Target, cyclic pyranopterin monophosphate synthase from Galdieria: MVDVSNKETTVRSATAEAKVFIGEEVYKKLLDSKHSDIIETAKGNLFAVAQIAGIQAAKRTSELIPLCHPLLLHHVDIQLSLDRGQHLIYIRSTVKTKAETGVEMEALTAVTASALTVYDMCKSWSKRICIQQIQLLRKSGGKSGLYEKDSFSASPPYKEDLS

Starting binder, a 124-residue nanobody: QVQLVESGGGLVQAGGSLRLSCAASRRTENIARYAWFRQAPGKEREFVAKINELLGKITYGDSVKGRFTISRDKGKNTVYLQMDSLKPEDTAVYYCAASRWATFGVGEEYFDYWGQGTQVTVSS

Co-folded model of the target and the binder:
């Protein structure tokens, strides 16, 4: 656990991403409804449940990651996208706080829990589901300033916080 | 790339109704939600309504609840905004927007694709 007692409280944000390969078989099952793009499973709406799981996990990060400081989060946003051509689900988290340490682990934990939730809700249809990448895309705030992954796309939108 | 074209704007008396349409140039496989925004002269762009197809949820801005209705015709690849009980304060340019991302956020930063806008003018 890093000693942060001498660090200033600043606005901090982080964005992370997970990719979940679901394959054509799961993709067809999710969208094999008569006239709706609503993604339903036996356990409920896939994207809604995964989104809630990620939000909840972000708030509980210090319970899972032993050396992380407990933080009060001021904002947690979970975004999900279905790539119909590649049969991937993209999950992006953005977490914001005002604190003495960053929220990279909260953002990473959020997309990890969301990805596991996608896996769980679809696993009866395929054994080939794969969580392919979990990575930090962007962080800002604190004295170290901005980090942004070289291949980071500007989609989805996010606000840069450089204060 | 998705192109969005709004239509149906015009001049209407207070208390009247208009229906705006937003036609997408083609169906995109990855669109998760559509929204309407508006911008009055000298003001920032304001959220009006959102339909999130992948989450199955419709959301309205507080100033239009009960008066405006967003809907979608998937067969025509078109989104509508039915505007009833119009007020002079509803005078603005109305924009259609779309995003590939399913989220609860309603700010304009959450939308990737935008139309050119259609003028709505409500006279007293």
């Amino acid at each position: 656990m890093v000693d942060v007692s001498n660090k200033e409280t600043t606005v901090r944000s982080a964005t992370a991403e997970a990719k979940v390969f679901i394959g054509e078989e799961v993709y067809k099952k999710l969208l094999d409804s008569k006239h709706s793009d609503i993604i339903e499973t036996a356990k409920g709406n896939l994207f809604a449940v995964a989104q809630i799981a990620g939000i909840q996990a972000a708030k509980r990060t210090s319970e899972l990651i032993p050396l992380c400081h407990p933080l009060l989060l001021h904002h947690v946003d979970i975004q999900l996208s279905l790539d119909r051509g590649q049969h991937l689900i993209y999950i992006r988290s953005t977490v914001k706080t005002k604190a003495e340490t960053g929220v990279e682990m909260e953002a990473l934990t959020a997309v990890t829990a969301s990805a596991l939730t996608v896996y769980d809700m679809c696993k009866s249809w395929s054994k080939r589901i794969c969580i392919q990448q979990i990575q930090l895309l962007r962080k800002s705030g604190g004295k170290s300033g901005l980090y942004e992954k070289d291949s980071f796309s500007a989609s989805p939108p996010y606000k840069e916080d450089l204060s | 790339q998705v192109q969005l074209v709004e239509s149906g704007g015009g001049l209407v008396q207070a208390g009247g109704s208009l229906r705006l349409s937003c036609a997408a140039s083609r169906r995109t496989e990855n669109i998760a939600r559509y929204a309407w925004f508006r911008q009055a002269p000298g003001k920032e762009r304001e959220f009006v309504a959102k339909i999130n197809e992948l989450l199955g949820k419709i959301t309205y801005g507080d100033s239009v609840k009960g008066r405006f209705t967003i809907s979608r015709d998937k067969g025509k690849n078109t989104v509508y905004l039915q505007m009833d009980s119009l007020k002079p304060e509803d005078t603005a340019v109305y924009y259609c927007a779309a995003s590939r991302w399913a989220t609860f956020g309603v700010g304009e930063e959450y939308f990737d694709y935008w139309g050119q806008g259609t003028q709505v003018t409500v006279s007293s």

The site spans a target strand running through Asp77 to Leu82, a helix carrying Phe47, Ala48 and Gln51, and nearby loops. The binder's CDR3 loop meets the strand, with Ala102 pairing backbone to backbone with target Leu80 and Trp101 lying across the neighbouring side chains. Binder Phe104, along with Leu54 and Leu55 of CDR2, covers the helix, while CDR1 reaches target Arg84.

Numbering is sequential along each chain and follows no antibody scheme. All structures and binding effects here come from computational prediction, with none measured in a laboratory. Each round edits the parent sequence, meaning the best design so far.

## Round 1

With p.Leu55Phe, p.Trp101Tyr and p.Tyr110Leu, the binder is predicted to bind less strongly. In the parent sequence, Leu55 rests on target Phe47 and Ala48, Tyr110 on target Asp77, and Trp101 on a broad patch including target Gln79 to Ser81. The variant cannot be placed reliably, so its contacts are unknown, and no single swap can be blamed. The starting design stays.

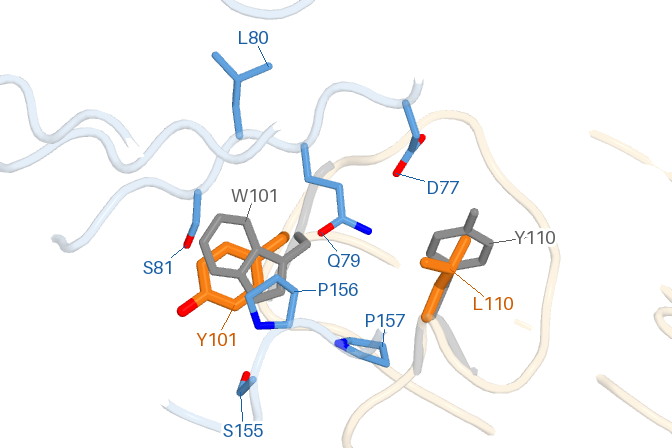
The swaps p.Trp101Tyr and p.Tyr110Leu are overlaid on the parent pose near target Asp77, Gln79 and Ser155, with old side chains gray, new ones orange and target residues blue. The close-ups each come from a single predicted structure, whose polar contacts are dashed; the discussion ignores those that don't recur across predictions.

## Round 2

For p.Ala102Ser, the predicted binding verdict is strongly favorable. Serine keeps both of alanine's interactions, the contact with target Phe47 and the backbone pairing with target Leu80. The gains appear elsewhere: binder Leu54 pairs its backbone with target Ile39, binder Thr103 hydrogen-bonds to target Gln51, and binder Phe104 reaches target Ile52. A small hydroxyl may help the loop settle, although the serine's own contacts do not explain so large a gain. The swap joins the parent sequence.

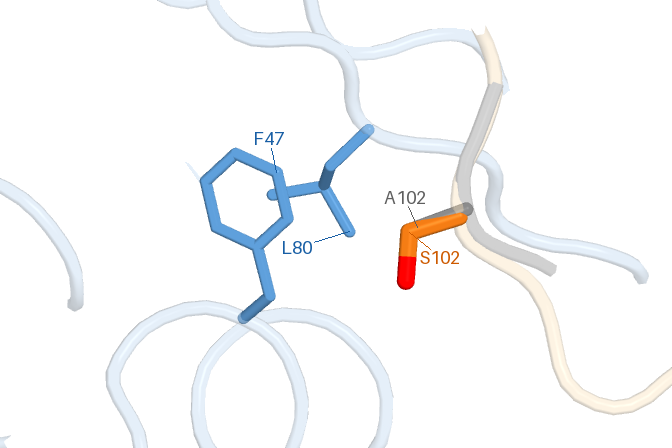
The swap p.Ala102Ser is shown with target Phe47 and Leu80.

## Round 3

Change: p.Asn30Met. Predicted verdict: destabilizing for binding. Asparagine hydrogen-bonds to the backbone of target Arg84, whereas methionine lies against target Leu31, Leu82 and Arg84 and pairs its backbone with Leu82. Binder Glu29 and Thr103 lose their bonds to target Arg84 and Gln51, respectively, and binder Arg27 comes near the similarly positive Arg84. These polar costs may outweigh the added packing. Asn30 stays.

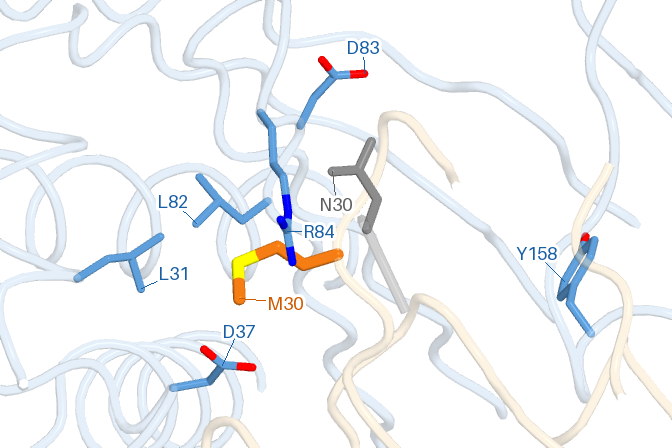
The swap p.Asn30Met is shown with target Leu31, Leu82 and Arg84.

## Round 4

Together, p.Leu54Trp, p.Trp101Thr and p.Phe104His give a large predicted impairment. In the parent sequence, Leu54 contacts target Asp37, Ile39 and Phe47, Trp101 covers the strand, and Phe104 meets target Gln51 and Ile52. No dependable complex emerges for the variant. Changing the size or polarity of all these hydrophobic residues plausibly spoils the fit, but their effects cannot be separated. None of the swaps is kept.

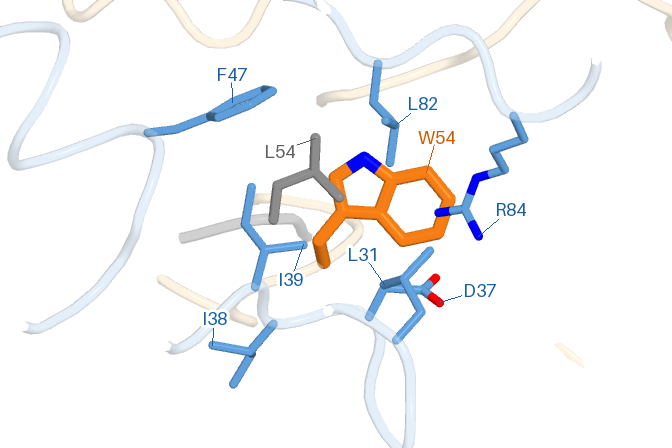
The swap p.Leu54Trp is overlaid on the parent pose near target Asp37, Ile39 and Phe47.

## Round 5

Under p.Arg33Gln, modelled binding is better. Neither residue makes a lasting contact with the target, so the effect of removing this CDR1 charge is presumably indirect. Binder Leu54 shifts from target Asp37 and Ile39 to Ile38 and Leu82, giving up its backbone bond to Ile39. Binder Trp101 gains a hydrogen bond to the backbone of target Ala154. Gln33 is carried forward.

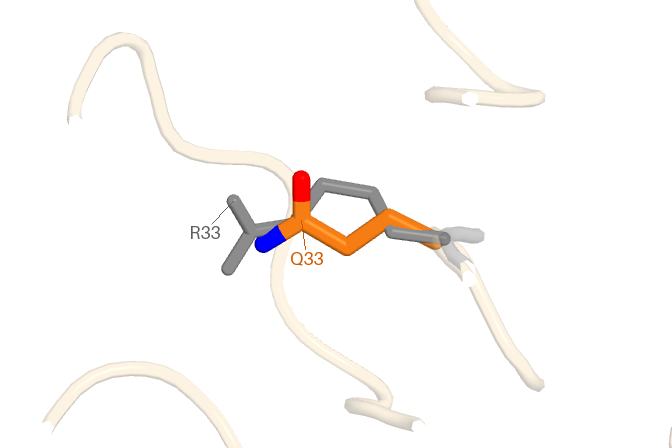
The swap p.Arg33Gln is shown with no target residue near enough to draw.

## Round 6

Relative to the parent sequence, p.Leu55Ile, p.Arg100Tyr and p.Ser102Gly are predicted to strongly disfavor complex formation. Beforehand, binder Leu55 sits on the helix, Arg100 lies against target Pro156 and Tyr158, and binder Ser102 hydrogen-bonds to target Gln51 as well as Leu80. The variant's placement is uncertain. Altered branching, a lost charge or glycine's flexibility could each contribute. All three swaps are dropped.

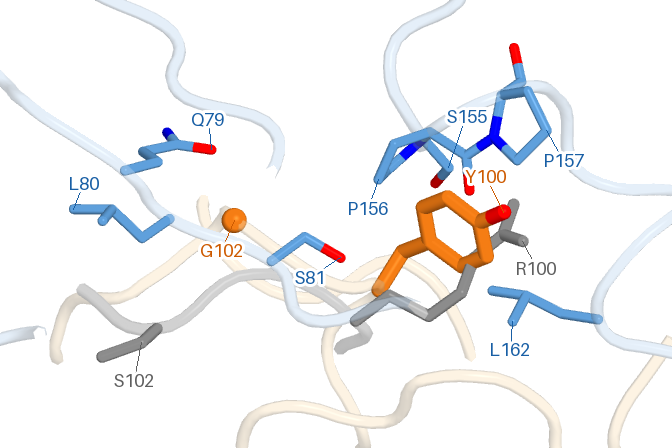
The swaps p.Arg100Tyr and p.Ser102Gly are overlaid on the parent pose near target Leu80, Ser81 and Pro156.

## Round 7

With p.Thr103Ser, p.Gly105Pro and p.Asp112Glu, the binder is expected to bind about as strongly. Binder Thr103 rests on target Gln79, while serine only grazes it and target Gln51. Proline brushes target Asp77, where glycine has no stable contact. Glutamate trades aspartate's hydrogen bond to target Ser155 for a faint touch. These modest changes apparently cost little overall, and the parent sequence stands.

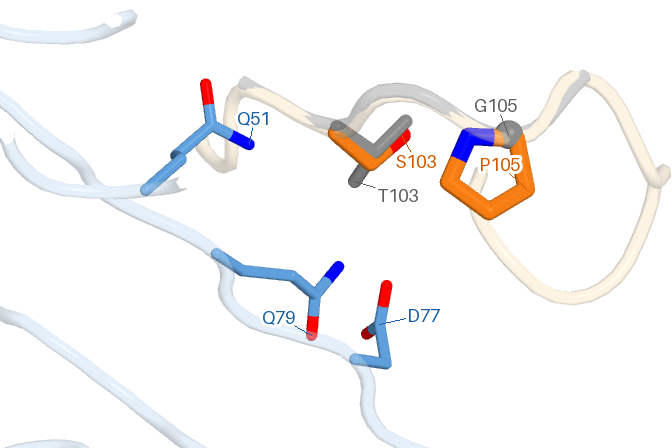
The swaps p.Thr103Ser and p.Gly105Pro are shown with target Gln51, Asp77 and Gln79.

## Round 8

For p.Leu54His, the computed binding verdict is neutral. Histidine keeps leucine's contact with target Phe47 and its backbone bond to target Asn45. It exchanges packing against target Ile38 and Leu82 for contact with Ile39 and hydrogen bonds to the backbones of Asp37 and Ile39. Meanwhile, binder Trp101 loses its bond to target Ala154, and binder Thr103 gains one to target Asp77. Gains and losses seem to balance, and Leu54 stays.

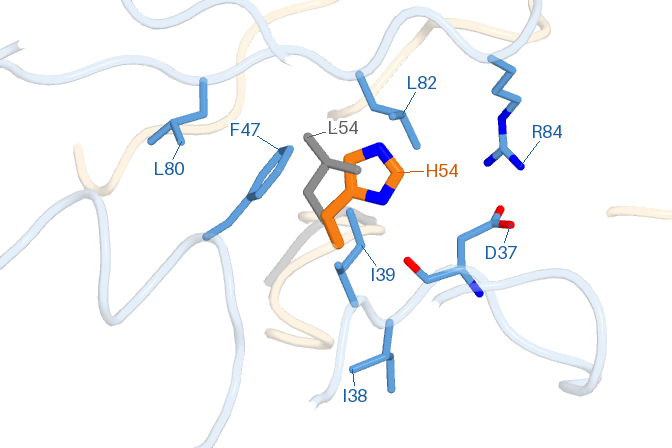
The swap p.Leu54His is shown with target Asp37, Ile38, Ile39 and Phe47.

## Round 9

Change: p.Phe104Lys. Predicted verdict: severely destabilizing for binding. Phenylalanine lies on target Gln51, Ile52 and Ile55, a largely nonpolar face of the helix. With lysine, no trustworthy bound arrangement is found. A flexible, charged chain is probably a poor substitute for a flat ring against isoleucines. Phe104 is retained.

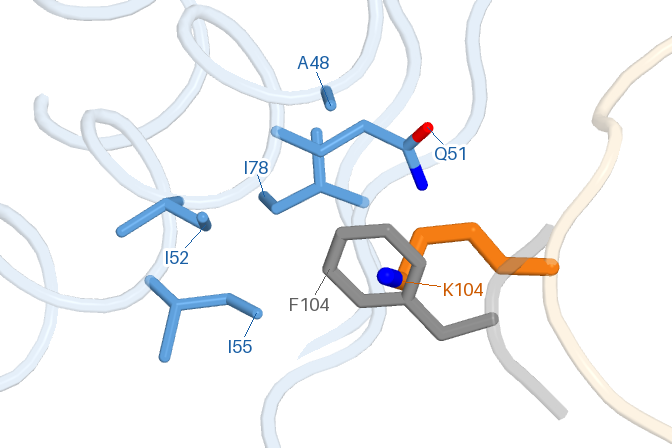
The swap p.Phe104Lys is overlaid on the parent pose near target Gln51, Ile52 and Ile55.

## Round 10

Against this target, p.Glu29Tyr is a predicted wash. Binder Glu29 bonds to target Arg84 through its own backbone, so tyrosine can keep that interaction. The ring adds packing against the same arginine without evident benefit, suggesting that this side chain matters little. The parent sequence keeps Glu29.

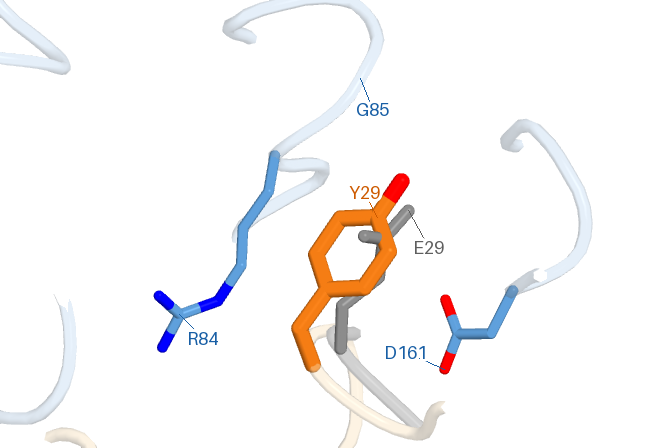
The swap p.Glu29Tyr is shown with target Arg84, Gly85 and Asp161.

## Round 11

Under p.Ser102Leu, modelled binding is far worse. Serine sits between strand and helix, bonding to the backbone of target Leu80 and to target Gln51. The leucine variant has no reliable docking. The likely difficulty is space, since a bulky side chain here could push the paired backbones apart. Ser102 stays.

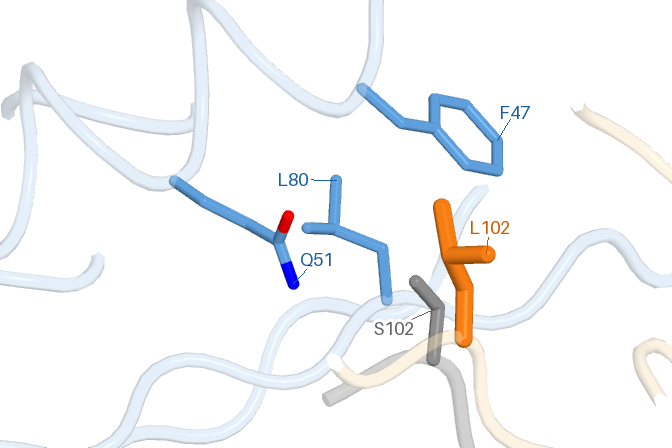
The swap p.Ser102Leu is shown with target Phe47, Gln51 and Leu80.

## Round 12

Relative to the parent sequence, p.Thr103Ser, p.Gly105Asn and p.Asp112Glu are predicted to favor complex formation. Binder Ser103 replaces threonine's packing against target Gln79 with a hydrogen bond to target Asp77. Binder Asn105 also bonds to Asp77, which glycine does not engage. Binder Glu112 keeps the bond to target Ser155 and adds packing there, while binder Tyr110 gains contact with target Gln79.

This variant differs from round 7 only in having asparagine instead of proline at 105, so that choice matters in this background. The cause could be polarity or a less constrained backbone, and the contributions of the other swaps remain unresolved. All three enter the parent sequence.

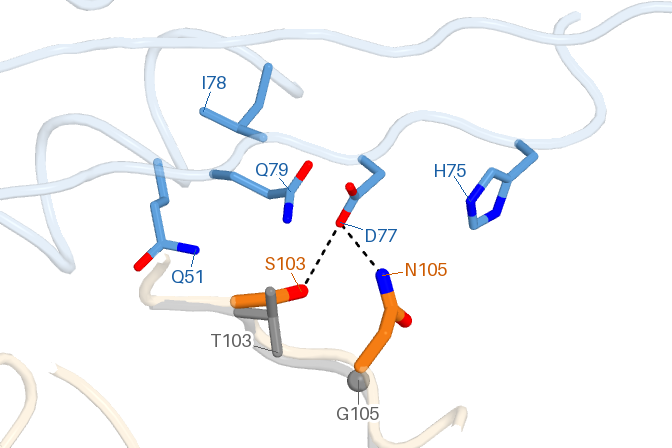
The swaps p.Thr103Ser and p.Gly105Asn are shown with target Asp77, Ile78 and Gln79.

## Round 13

With p.Ser102Pro, the binder is predicted to bind much less strongly. Serine pairs its backbone with target Leu80, and the proline variant cannot be positioned with confidence. Proline lacks an amide hydrogen and restricts backbone shape, either of which could break that pairing. The swap is discarded.

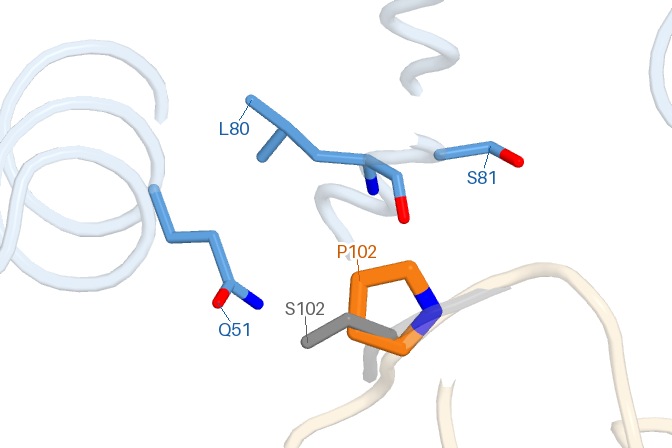
The swap p.Ser102Pro is overlaid on the parent pose near target Gln51, Leu80 and Ser81.

## Round 14

For p.Asn105Asp, the predicted binding verdict is neutral. Asparagine's hydrogen bond to target Asp77 gives way to two negative charges close together. Binder Ser103 also loses its bond to Asp77, while binder Tyr110 gains one. That new bond may compensate, or the individual bonds here may be worth little. Asn105 remains.

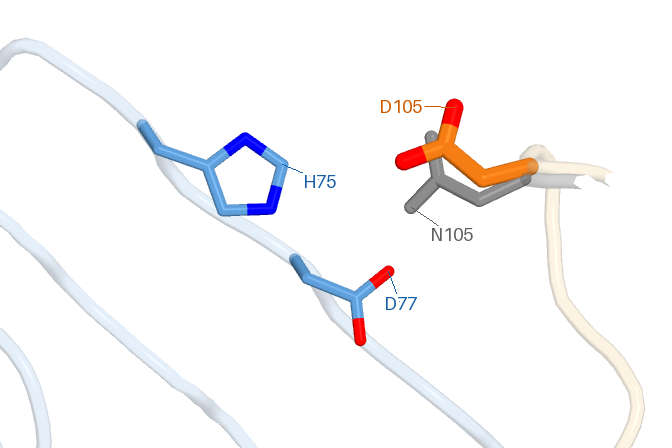
The swap p.Asn105Asp is shown with target His75 and Asp77.

## Round 15

Change: p.Tyr110Ile. Computed verdict: neutral for binding. Tyrosine lies against target Asp77 and Gln79, which the shorter isoleucine hardly reaches, and binder Asn105 loses its bond to Asp77. Neither the ring nor that bond appears essential. The parent sequence is unchanged.

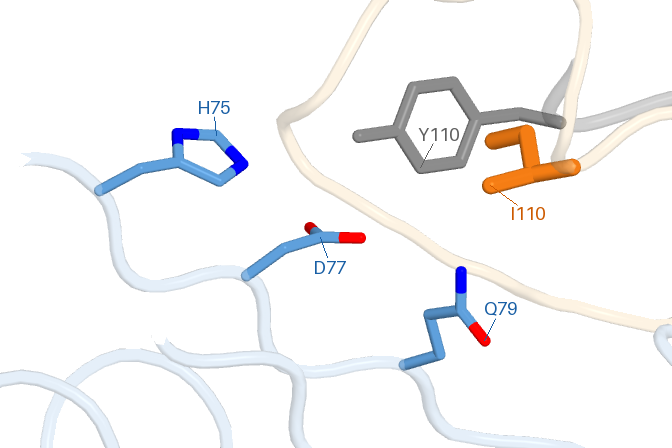
The swap p.Tyr110Ile is shown with target His75, Asp77 and Gln79.

## Round 16

On its own, p.Trp101Thr gives a large predicted impairment. Tryptophan spans target Gln79 to Ser81, Tyr90, Arg92, Ser155 and Pro156, and bonds to the backbone of target Ala154. The threonine variant yields no convincing complex, probably because so small a side chain cannot cover this surface. This swap could suffice to explain round 4, though that does not clear its companions there. Trp101 stays.

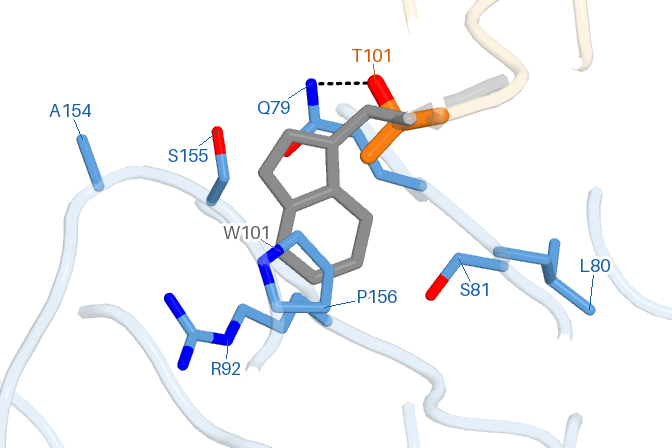
The swap p.Trp101Thr is shown with target Gln79, Ser81, Arg92 and Pro156.

## Round 17

Under p.Leu55Asn, predicted binding is far worse. Leucine contacts target Phe47 and Ala48, whereas asparagine keeps only Ala48. Binder Ser102 gains a backbone hydrogen bond to target Gln51, evidently without making up the loss. Since the two side chains are similar in size, the result suggests a need for nonpolar contact with target Phe47. Leu55 is retained.

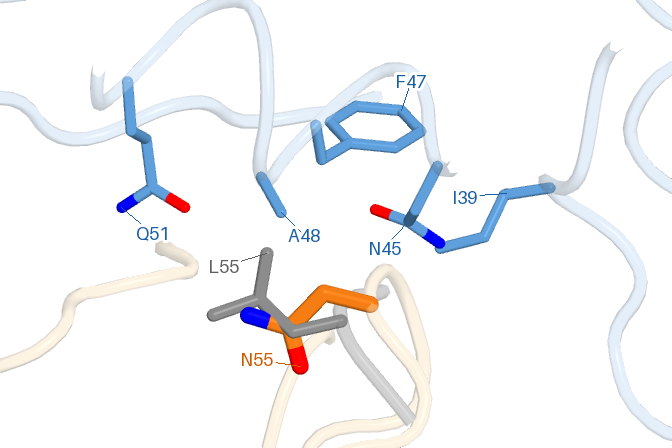
The swap p.Leu55Asn is shown with target Phe47, Ala48 and Gln51.

## Round 18

Relative to the parent sequence, p.Ser103Lys, p.Asn105Ser and p.Glu112Leu are predicted to strongly disfavor complex formation. Lysine replaces serine's hydrogen bond to target Asp77 with a salt bridge, and also bonds to and lies against target Gln79. However, binder Ser105 and Leu112 only skim target Asp77 and Ser155, where their predecessors make hydrogen bonds. Binder Arg100 loses its hold on target Ser81 and Pro156, and binder Asn30 leaves target Tyr158. These scattered losses may outweigh the salt bridge, but no one swap can be singled out. The parent sequence stands.

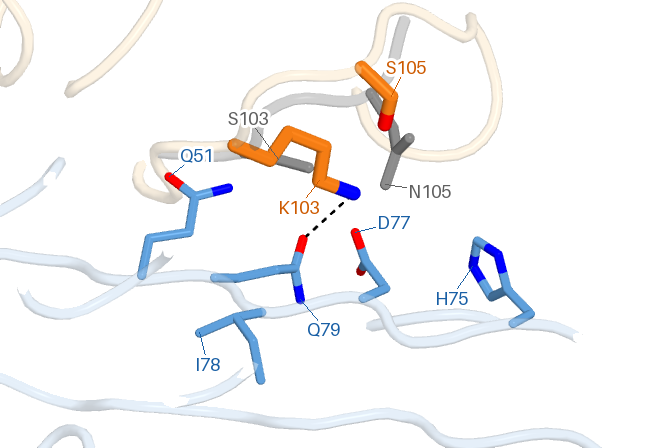
The swaps p.Ser103Lys and p.Asn105Ser are shown with target His75, Asp77 and Gln79.

## Final design

The best design is the round 12 variant: QVQLVESGGGLVQAGGSLRLSCAASRRTENIAQYAWFRQAPGKEREFVAKINELLGKITYGDSVKGRFTISRDKGKNTVYLQMDSLKPEDTAVYYCAASRWSSFNVGEEYFEYWGQGTQVTVSS

It carries p.Arg33Gln, p.Ala102Ser, p.Thr103Ser, p.Gly105Asn and p.Asp112Glu. Its predicted binding is far better than that of the starting design, and its interface is modelled with confidence. That interface includes salt bridges from binder Arg100 to target Glu160 and Asp161, and from binder framework residue Lys74 to target Asp37.

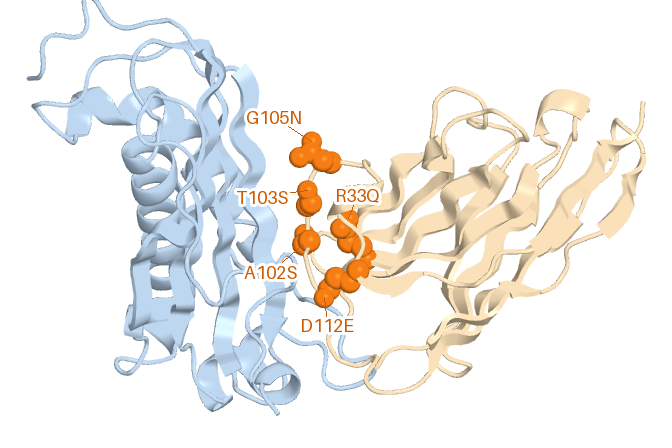
The whole final complex is shown with the target pale blue, the binder pale orange and the side chains that differ from the start as orange spheres.

## What this target wants

The predictions favor a binder that pairs its CDR3 backbone with target Leu80 and surrounds that pairing with hydrophobic contacts. Binder position 102 does best with a small serine. Position 101 favors a broad tryptophan across the strands, 104 a nonpolar ring against target Ile52 and Ile55, and 55 a leucine against target Phe47. Glutamine at binder position 33 helps, apparently indirectly, and the combination of Ser103, Asn105 and Glu112 is also favored.

Binder positions 29, 54, 105 and 110 each tolerate at least one alternative, and added contacts alone do not ensure better predicted binding. The predictions argue against methionine at 30, bulk or proline at 102, a small residue at 101, lysine at 104 and a polar replacement at 55.